A tryptophan stood out among the leucines, valine and methionine on the strands of the target, a putative superoxide reductase from Bacteroidota. Loops rich in charged residues completed the site, which a nanobody was modelled to bind.

Target sequence: MPRVFKAIEIEKEEKEIKRDYLDRHMPHVICPDEVKRGEKFAVKVKLGDEYPHPDDHDHYISLIQLWNRETLLAEARYTAGVYGTLPSHVEIDFYIVAPDVSMNLSAMSVCTKHGLWQSEDRAVKVI

Starting nanobody: QVQLVETGGGLVQAGGSLRLSCAASGNIKGINVNGWYRQAPGKQRELVAAIFVTGTTVYADSVQGRFTISRDNAKNAVYLQMNSLTPEDTAVYFCNAVRFNFNKKPPMTNYWGQGTQVTVSS

The two are predicted to dock like this:
């Protein structure tokens, strides 16, 4: 059966065997817990805690997206080599304006070889 | 449930072209990504191309410029046009659809077709 790797869908046993593989592909959403409505704030998406991802001609992170629930907020496209052709923690800061309603943010990343990966949900309270 | 059926595979000489089709049926509302993956003998399944509901496309580097993914919403079909084929493109090609499950587990639901064989002879 084909597999598109997602941190949540991978079995506990498999996670421990493939920790570096999972870590280097996993996007993380980093932002404040609370924001005021109408406030501009930064949402960082960073791949991996411990293991950087390759930046090779045929193997790199080509796309990062930021979603609020089912709505795409922003996306960034990368070309190979923009991280110096060496492994790196791919990251980007998105600046958005808080709406009137609390958000549930998530990020997607695309590896040119290993497919799509999705972050955990990240709740943001709007006050 | 979503059902995916691939067609268009077969035998082709190097340098030739093929067009794969993937027909989707069932509960297809809420599908966020359609894609094609391939698996050669002894290798892991790998991404070939994907198209997001927003129109954004991504490709494996090895097929960039030669393959084109497209979607026909009226027919609920996804296509992979494969040009300038080489023996290294020989694999079983799988159609994929992904539904994002916000605030639910699992966070994404994948649907897969049964696969169609593409064989490129020298």
């Amino acid at each position: 059966m084909p597999r598109v790797f997602k941190a949540i869908e991978i079995e506990k046993e498999e996670k421990e065997i493939k920790r570096d593989y999972l870590d280097r592909h996993m996007p993380h959403v980093i932002c404040p817990d609370e924001v005021k409505r109408g406030e501009k704030f930064a949402v960082k998406v960073k791949l991996g805690d411990e293991y950087p991802h390759p930046d090779d001609h045929d193997h790199y992170i080509s796309l990062i997206q930021l979603w609020n629930r089912e709505t795409l907020l922003a996306e960034a496209r990368y070309t190979a080599g923009v991280y110096g052709t060496l492994p790196s923690h791919v990251e980007i800061d998105f600046y958005i304006v808080a709406p009137d309603v609390s958000m549930n943010l998530s990020a997607m990343s695309v590896c040119t070889k290993h497919g799509l990966w999705q972050s955990e949900d990240r709740a943001v309270k709007v006050i | 449930q979503v059902q995916l059926v691939e067609t268009g595979g077969g035998l082709v000489q190097a340098g030739g072209s093929l067009r794969l089709s993937c027909a989707a049926s069932g509960n297809i509302k809420g599908i966020n990504v359609n894609g094609w993956y391939r698996q050669a003998p002894g290798k892991q399944r790998e991404l070939v191309a994907a198209i997001f509901v927003t129109g954004t496309t991504v490709y494996a580097d090895s097929v960039q410029g030669r393959f084109t993914i497209s979607r026909d919403n009226a027919k609920n079909a996804v296509y992979l046009q494969m040009n300038s084929l080489t023996p290294e493109d020989t694999a079983v090609y799988f159609c994929n659809a992904v539904r994002f499950n916000f605030n639910k587990k699992p966070p994404m639901t994948n649907y897969w077709g049964q696969g169609t064989q593409v064989t490129v002879s020298s």

All structures and effects on binding described here were a computational model's estimates, not measurements. Numbering runs sequentially along each chain and follows no antibody scheme.

At the start, that tryptophan, target Trp67, met Phe100 and Phe102 of the binder's CDR3 loop. Binder Phe52, in CDR2, lay against target Leu63, Gln65, Val110 and Leu116, while the binder's framework Leu47 shared a backbone hydrogen bond with target Lys113. Each trial was built on, and compared with, the best design so far, called the baseline.

## Trial 1: Position 100

The Phe100→Met variant was predicted to bind much more strongly than the starting baseline. Methionine kept the ring's contacts with target Trp67 and Met108 and also reached Gln118, suggesting that a flexible hydrophobic chain fitted this surface better. Elsewhere, binder Glu46 gained a salt bridge to target Lys113, and binder Phe52 and Pro107 met target Met108 and Gln118, respectively. The replacement was carried forward.

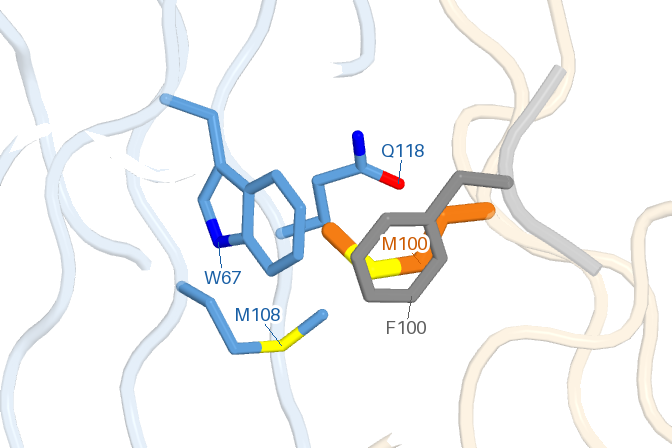
Phe100→Met beside target Trp67, Met108 and Gln118, with the old side chain gray, the new one orange and target residues blue. Here and below, any dashes link polar atoms that lie close in one sampled model; the description keeps to bonds found in a majority of the models.

## Trial 2: Positions 50 and 103

With Ala50→Leu and Asn103→Leu, the binder was expected to associate more readily than the baseline. In CDR2, alanine had only grazed target Leu116, whereas leucine rested against Val110. In CDR3, Leu103 kept the backbone hydrogen bond to target Asp121 and nestled against it and Asn104. Binder Val98 gained contact with target Leu116, although the binder's Glu46 salt bridge disappeared. Fuller packing may explain the gain, but neither replacement was isolated. Both were kept.

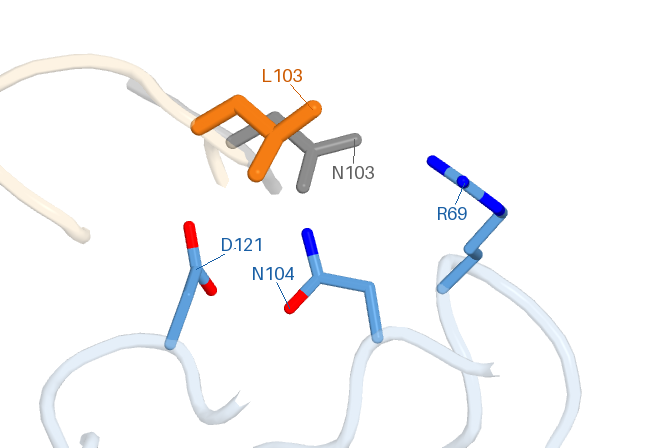
Asn103→Leu with target Arg69, Asn104 and Asp121.

## Trial 3: Position 108

The binder carrying Met108→Leu was a predicted hit comparable to the baseline. This CDR3 residue still touched target Leu116 and Gln118 and added Trp117 and the target's own Met108. The wider contact brought no evident advantage, and methionine stayed.

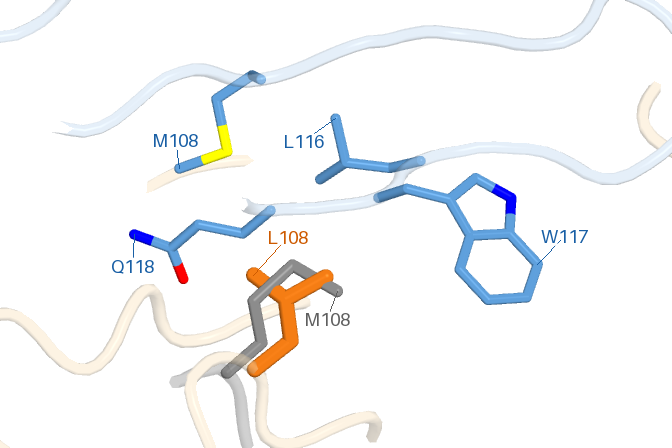
Binder Met108→Leu with target Met108, Leu116, Trp117 and Gln118.

## Trial 4: Positions 50, 108 and 110

After Leu50→Ala, Met108→Leu and Asn110→Gln, computed affinity fell far below the baseline. Alanine lost target Val110, and binder Leu108 touched target Trp117 instead of Leu116 and Gln118. Binder position 110, previously without lasting contact, merely brushed target Val4 and Phe5. Since Met108→Leu alone had been neutral, the space left at position 50 was a plausible cause, though not an isolated one. The baseline stood.

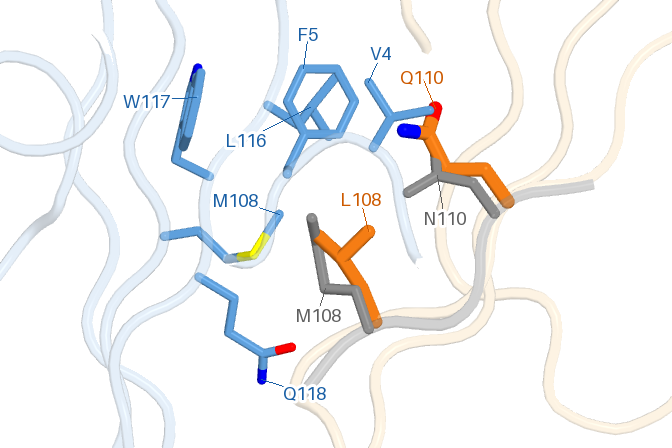
Binder Met108→Leu and Asn110→Gln with target Val4, Phe5, Met108, Leu116, Trp117 and Gln118.

## Trial 5: Positions 58, 59 and 103

The variant combining Val58→Leu, Tyr59→Ser and Leu103→Phe was predicted to bind more weakly than the baseline. In CDR2, Leu58 retained target Leu63 and Val110 and added Arg77, while Ser59 lost tyrosine's faint touch on target Thr112. Binder Phe103 shifted its packing from target Asp121 to Arg69. Binder Phe52 also lost target Val110, so disturbed CDR2 packing may have contributed. None of the replacements was kept.

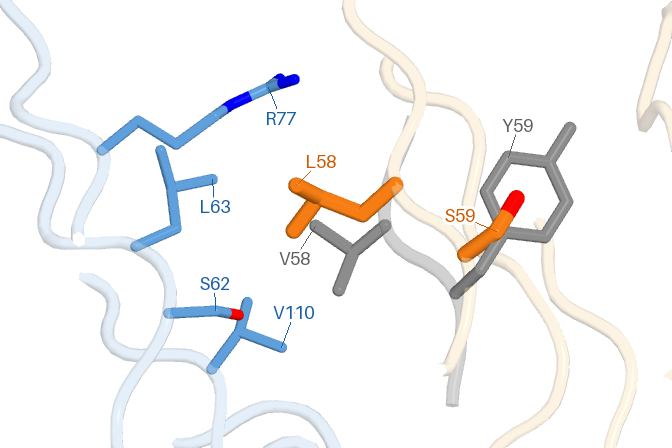
Val58→Leu and Tyr59→Ser with target Ser62, Leu63, Arg77 and Val110.

## Trial 6: Positions 101 and 107

With Asn101→His and Pro107→Ser in CDR3, the binder was modelled to associate about as readily as the baseline. Histidine, like asparagine, only skimmed target Gln118. Serine preserved proline's contact with Gln118 and added a hydrogen bond to the backbone of target Ser119. Such a bond may gain little when it replaces bonds to water. The baseline was unchanged.

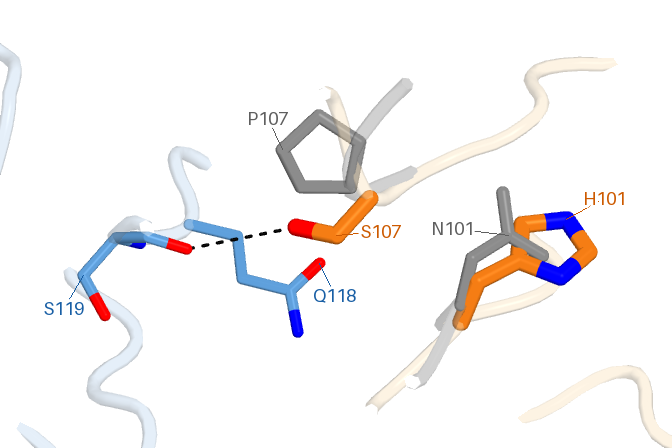
Pro107→Ser and Asn101→His with target Gln118 and Ser119.

## Trial 7: Positions 101, 103 and 105

Asn101→Arg, Leu103→Gly and Lys105→Gly together gave a stronger predicted hit than the baseline. Where asparagine had hardly reached the target, arginine lay along Glu120, formed a salt bridge with Asp121 and hydrogen-bonded to the Ser119 backbone, while its own backbone bonded to target Gln118.

Binder Gly103 gave up leucine's packing and backbone bond, and position 105 had no lasting contact before or after. Binder Pro107 and Met108 also left target Gln118. A long, positive side chain on this acidic loop probably outweighed those losses, although the glycines may have helped CDR3 adjust. All three entered the baseline.

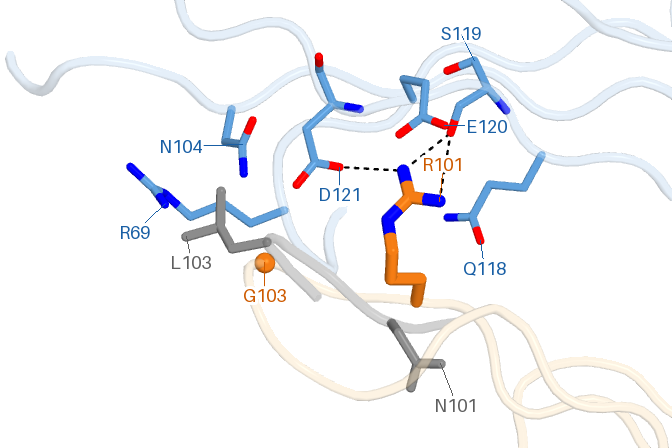
Asn101→Arg and Leu103→Gly with target Arg69, Asn104 and Gln118 through Asp121.

## Trial 8: Position 56

Following Thr56→Glu in CDR2, predicted affinity decreased relative to the baseline. Threonine had hydrogen-bonded to target Glu75. Glutamate gained a salt bridge with target Arg77 but lost that hydrogen bond and put its negative charge beside Glu75, apparently a poor exchange. Threonine was retained.

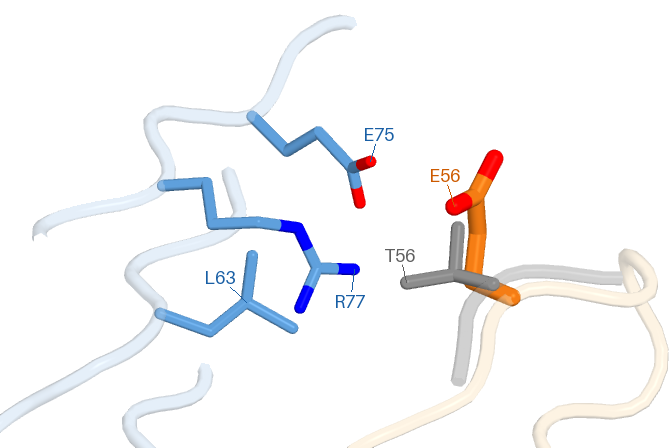
Thr56→Glu with target Leu63, Glu75 and Arg77.

## Trial 9: Positions 56, 98 and 101

The Thr56→Met, Val98→Thr and Arg101→Tyr variant was expected to bind far more weakly than the baseline. Methionine touched target Leu63 and Glu75 without the former hydrogen bond, while binder Thr98 kept valine's contact with target Leu116. Tyrosine only grazed target Gln118 and Asp121, leaving none of arginine's bonds. Those polar losses probably mattered, but binder Phe52 and Val58 also lost some hydrophobic contact. The variant was set aside.

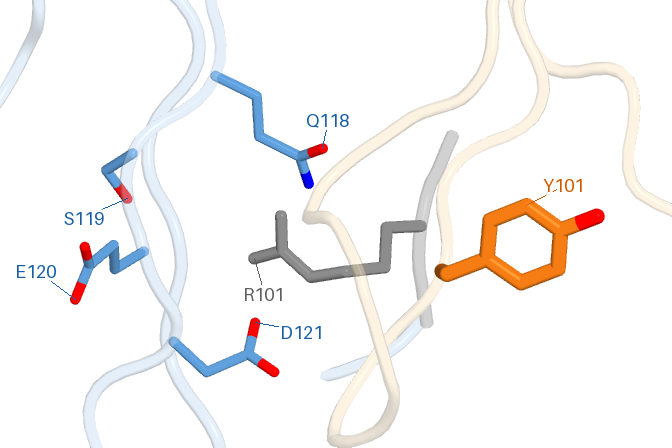
Arg101→Tyr with target Gln118, Ser119, Glu120 and Asp121.

## Trial 10: Position 52

With Phe52→Tyr, the binder was predicted to associate much less readily than the baseline. The ring still met target Leu63, Gln65 and Leu116, but exchanged Val110 for Trp67. That modest shift hardly explained so large a drop. Perhaps the added hydroxyl was costly to bury in this mostly nonpolar patch. Phenylalanine stayed.

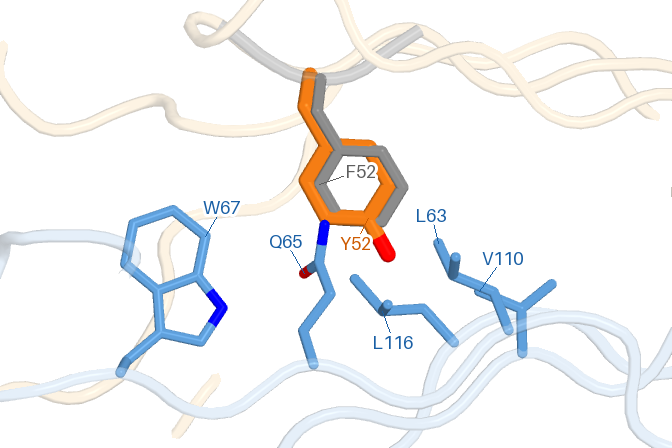
Phe52→Tyr with target Leu63, Gln65, Trp67, Val110 and Leu116.

## Trial 11: Positions 33, 58 and 101

The binder with Val33→Ile, Val58→Ala and Arg101→Asn was a far weaker computed hit than the baseline. In CDR1, isoleucine touched target Leu116 as valine had. Alanine lost the close fit against target Leu63 and Val110, and asparagine lost arginine's bonds to the acidic loop. The whole binder shifted, plausibly because separate parts of the interface loosened at once. Nothing was carried forward.

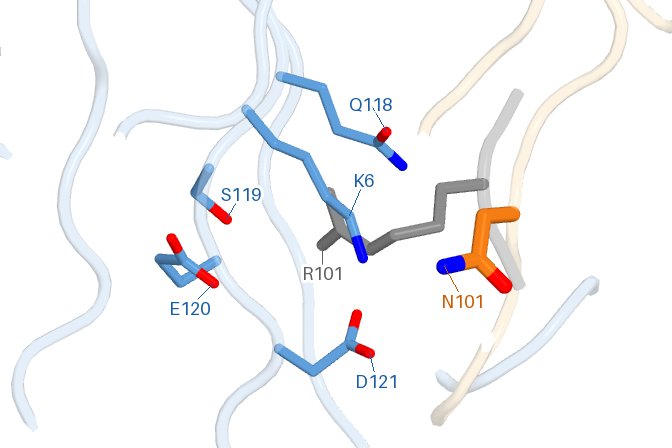
Arg101→Asn with target Lys6 and Gln118 through Asp121.

## Trial 12: Position 57

After Thr57→Ile in CDR2, modelled affinity remained near the baseline. Both residues hydrogen-bonded to target Arg77 through their own backbone, which probably explained the tolerance for a different side chain. Binder Thr54 gained contact with target Trp67 without evident benefit, and the replacement was not adopted.

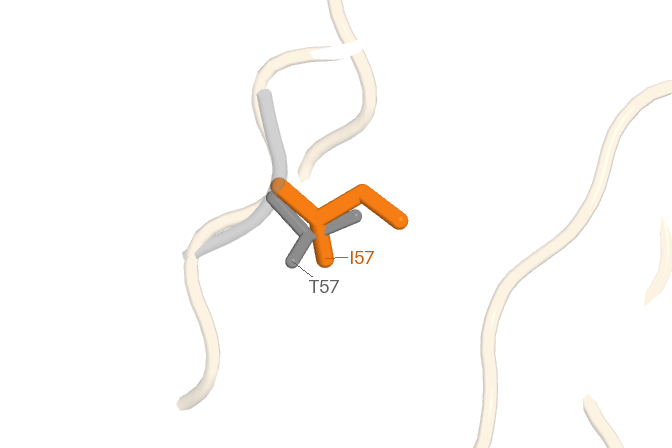
Thr57→Ile, with no target residue near enough to be drawn.

## Trial 13: Positions 58 and 102

The Val58→Trp and Phe102→Asn variant was predicted to bind more weakly than the baseline. Tryptophan kept target Leu63 and Val110, reached Thr112 and hydrogen-bonded to Ser62. However, binder Leu47 lost its contacts with target Thr112 and Lys113, including the backbone bond. Asparagine also gave up phenylalanine's packing against target Arg69 and Glu70. Either loss could have outweighed the gains, which included a salt bridge from binder Arg101 to target Glu120. Neither replacement was kept.

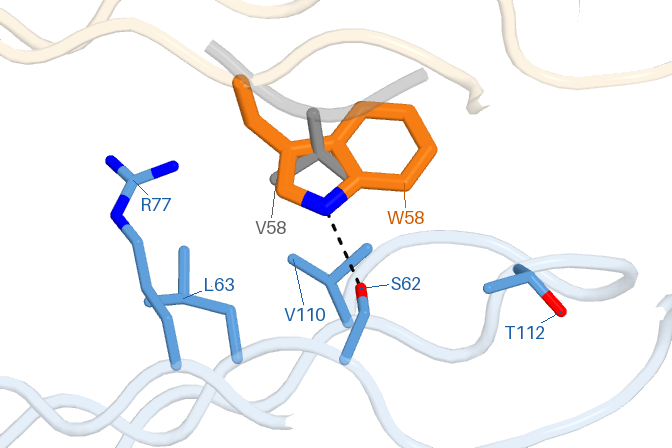
Val58→Trp with target Ser62, Leu63, Arg77, Val110 and Thr112.

## Trial 14: Position 50

With Leu50→Val, the binder was expected to associate about as readily as the baseline. Valine leaned on target Leu116 instead of Val110, while binder Val98 lost its own contact with Leu116. Either branched hydrophobic side chain seemed able to serve this patch. Leucine remained.

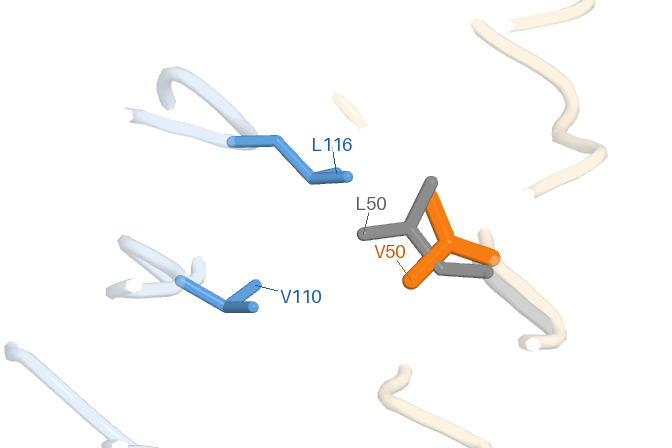
Leu50→Val with target Val110 and Leu116.

## Trial 15: Position 52

Phe52→Gly gave a weaker predicted hit than the baseline. Removing the ring erased this position's contacts with target Leu63, Gln65, Val110 and Leu116, presumably leaving a gap. The penalty was smaller than tyrosine's, suggesting that an ill-suited polar group could cost more here than empty space. Phenylalanine was retained.

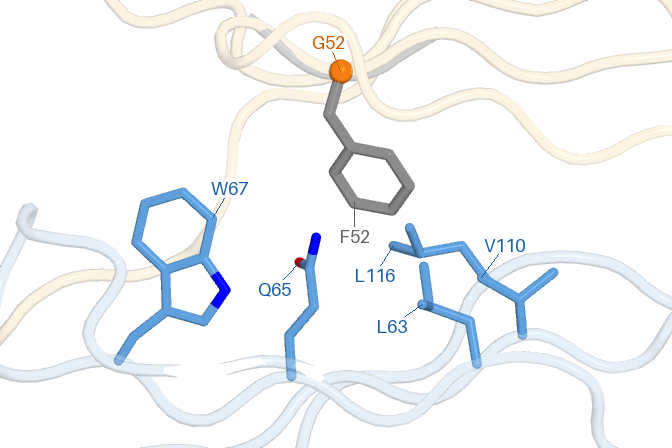
Phe52→Gly with target Leu63, Gln65, Trp67, Val110 and Leu116.

## Trial 16: Position 50

Following Leu50→Asn, computed affinity dropped below the baseline. Leucine had sat against target Val110, whereas asparagine only brushed Val110 and Leu116. Because the similarly small valine had been tolerated, the amide's polarity was a likelier cause than its size. The replacement was dropped.

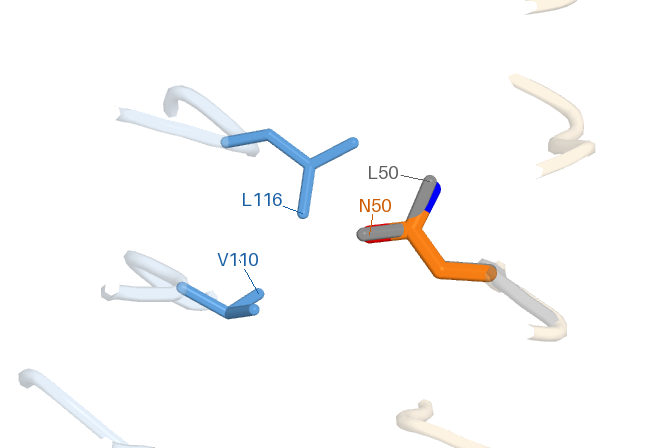
Leu50→Asn with target Val110 and Leu116.

## The resulting design

The best design came from trial 7 and differed from the start by Ala50→Leu, Phe100→Met, Asn101→Arg, Asn103→Gly and Lys105→Gly. It was predicted to bind far better than the starting nanobody, and its interface was modelled with confidence.

Final sequence: QVQLVETGGGLVQAGGSLRLSCAASGNIKGINVNGWYRQAPGKQRELVALIFVTGTTVYADSVQGRFTISRDNAKNAVYLQMNSLTPEDTAVYFCNAVRMRFGKGPPMTNYWGQGTQVTVSS

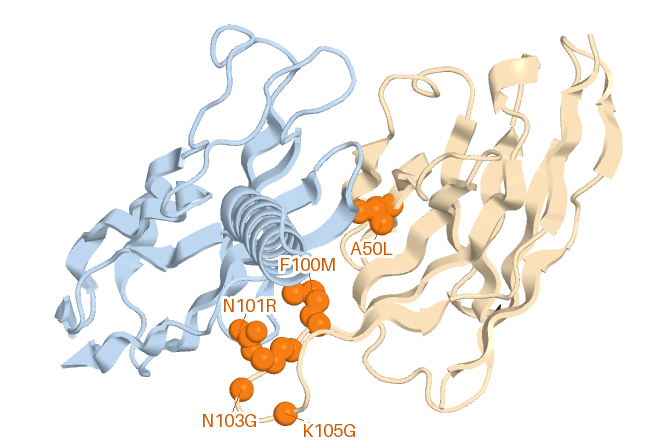
The whole final complex, with the target pale blue, the binder pale orange and side chains that differ from the start as orange spheres.

The predictions favored nonpolar side chains over target Leu63, Val110 and Leu116: phenylalanine at binder position 52, and leucine or valine at 50. Valine also seemed suitable at binder position 58, although its alternatives were tried only in combination. Against target Trp67 and Met108, methionine at binder position 100 was strongly preferred to phenylalanine.

Around that patch, they favored polar partners: binder Thr56 for target Glu75, and probably binder Arg101, never changed alone, for the target's acidic Glu120 and Asp121. Backbone bonds from binder positions 47 and 57 to target Lys113 and Arg77 completed the arrangement. The predictions argued against tyrosine or glycine at binder position 52, a polar amide at 50, a negative charge at 56 and, less certainly, resizing Val58 or giving up Arg101 or Phe102.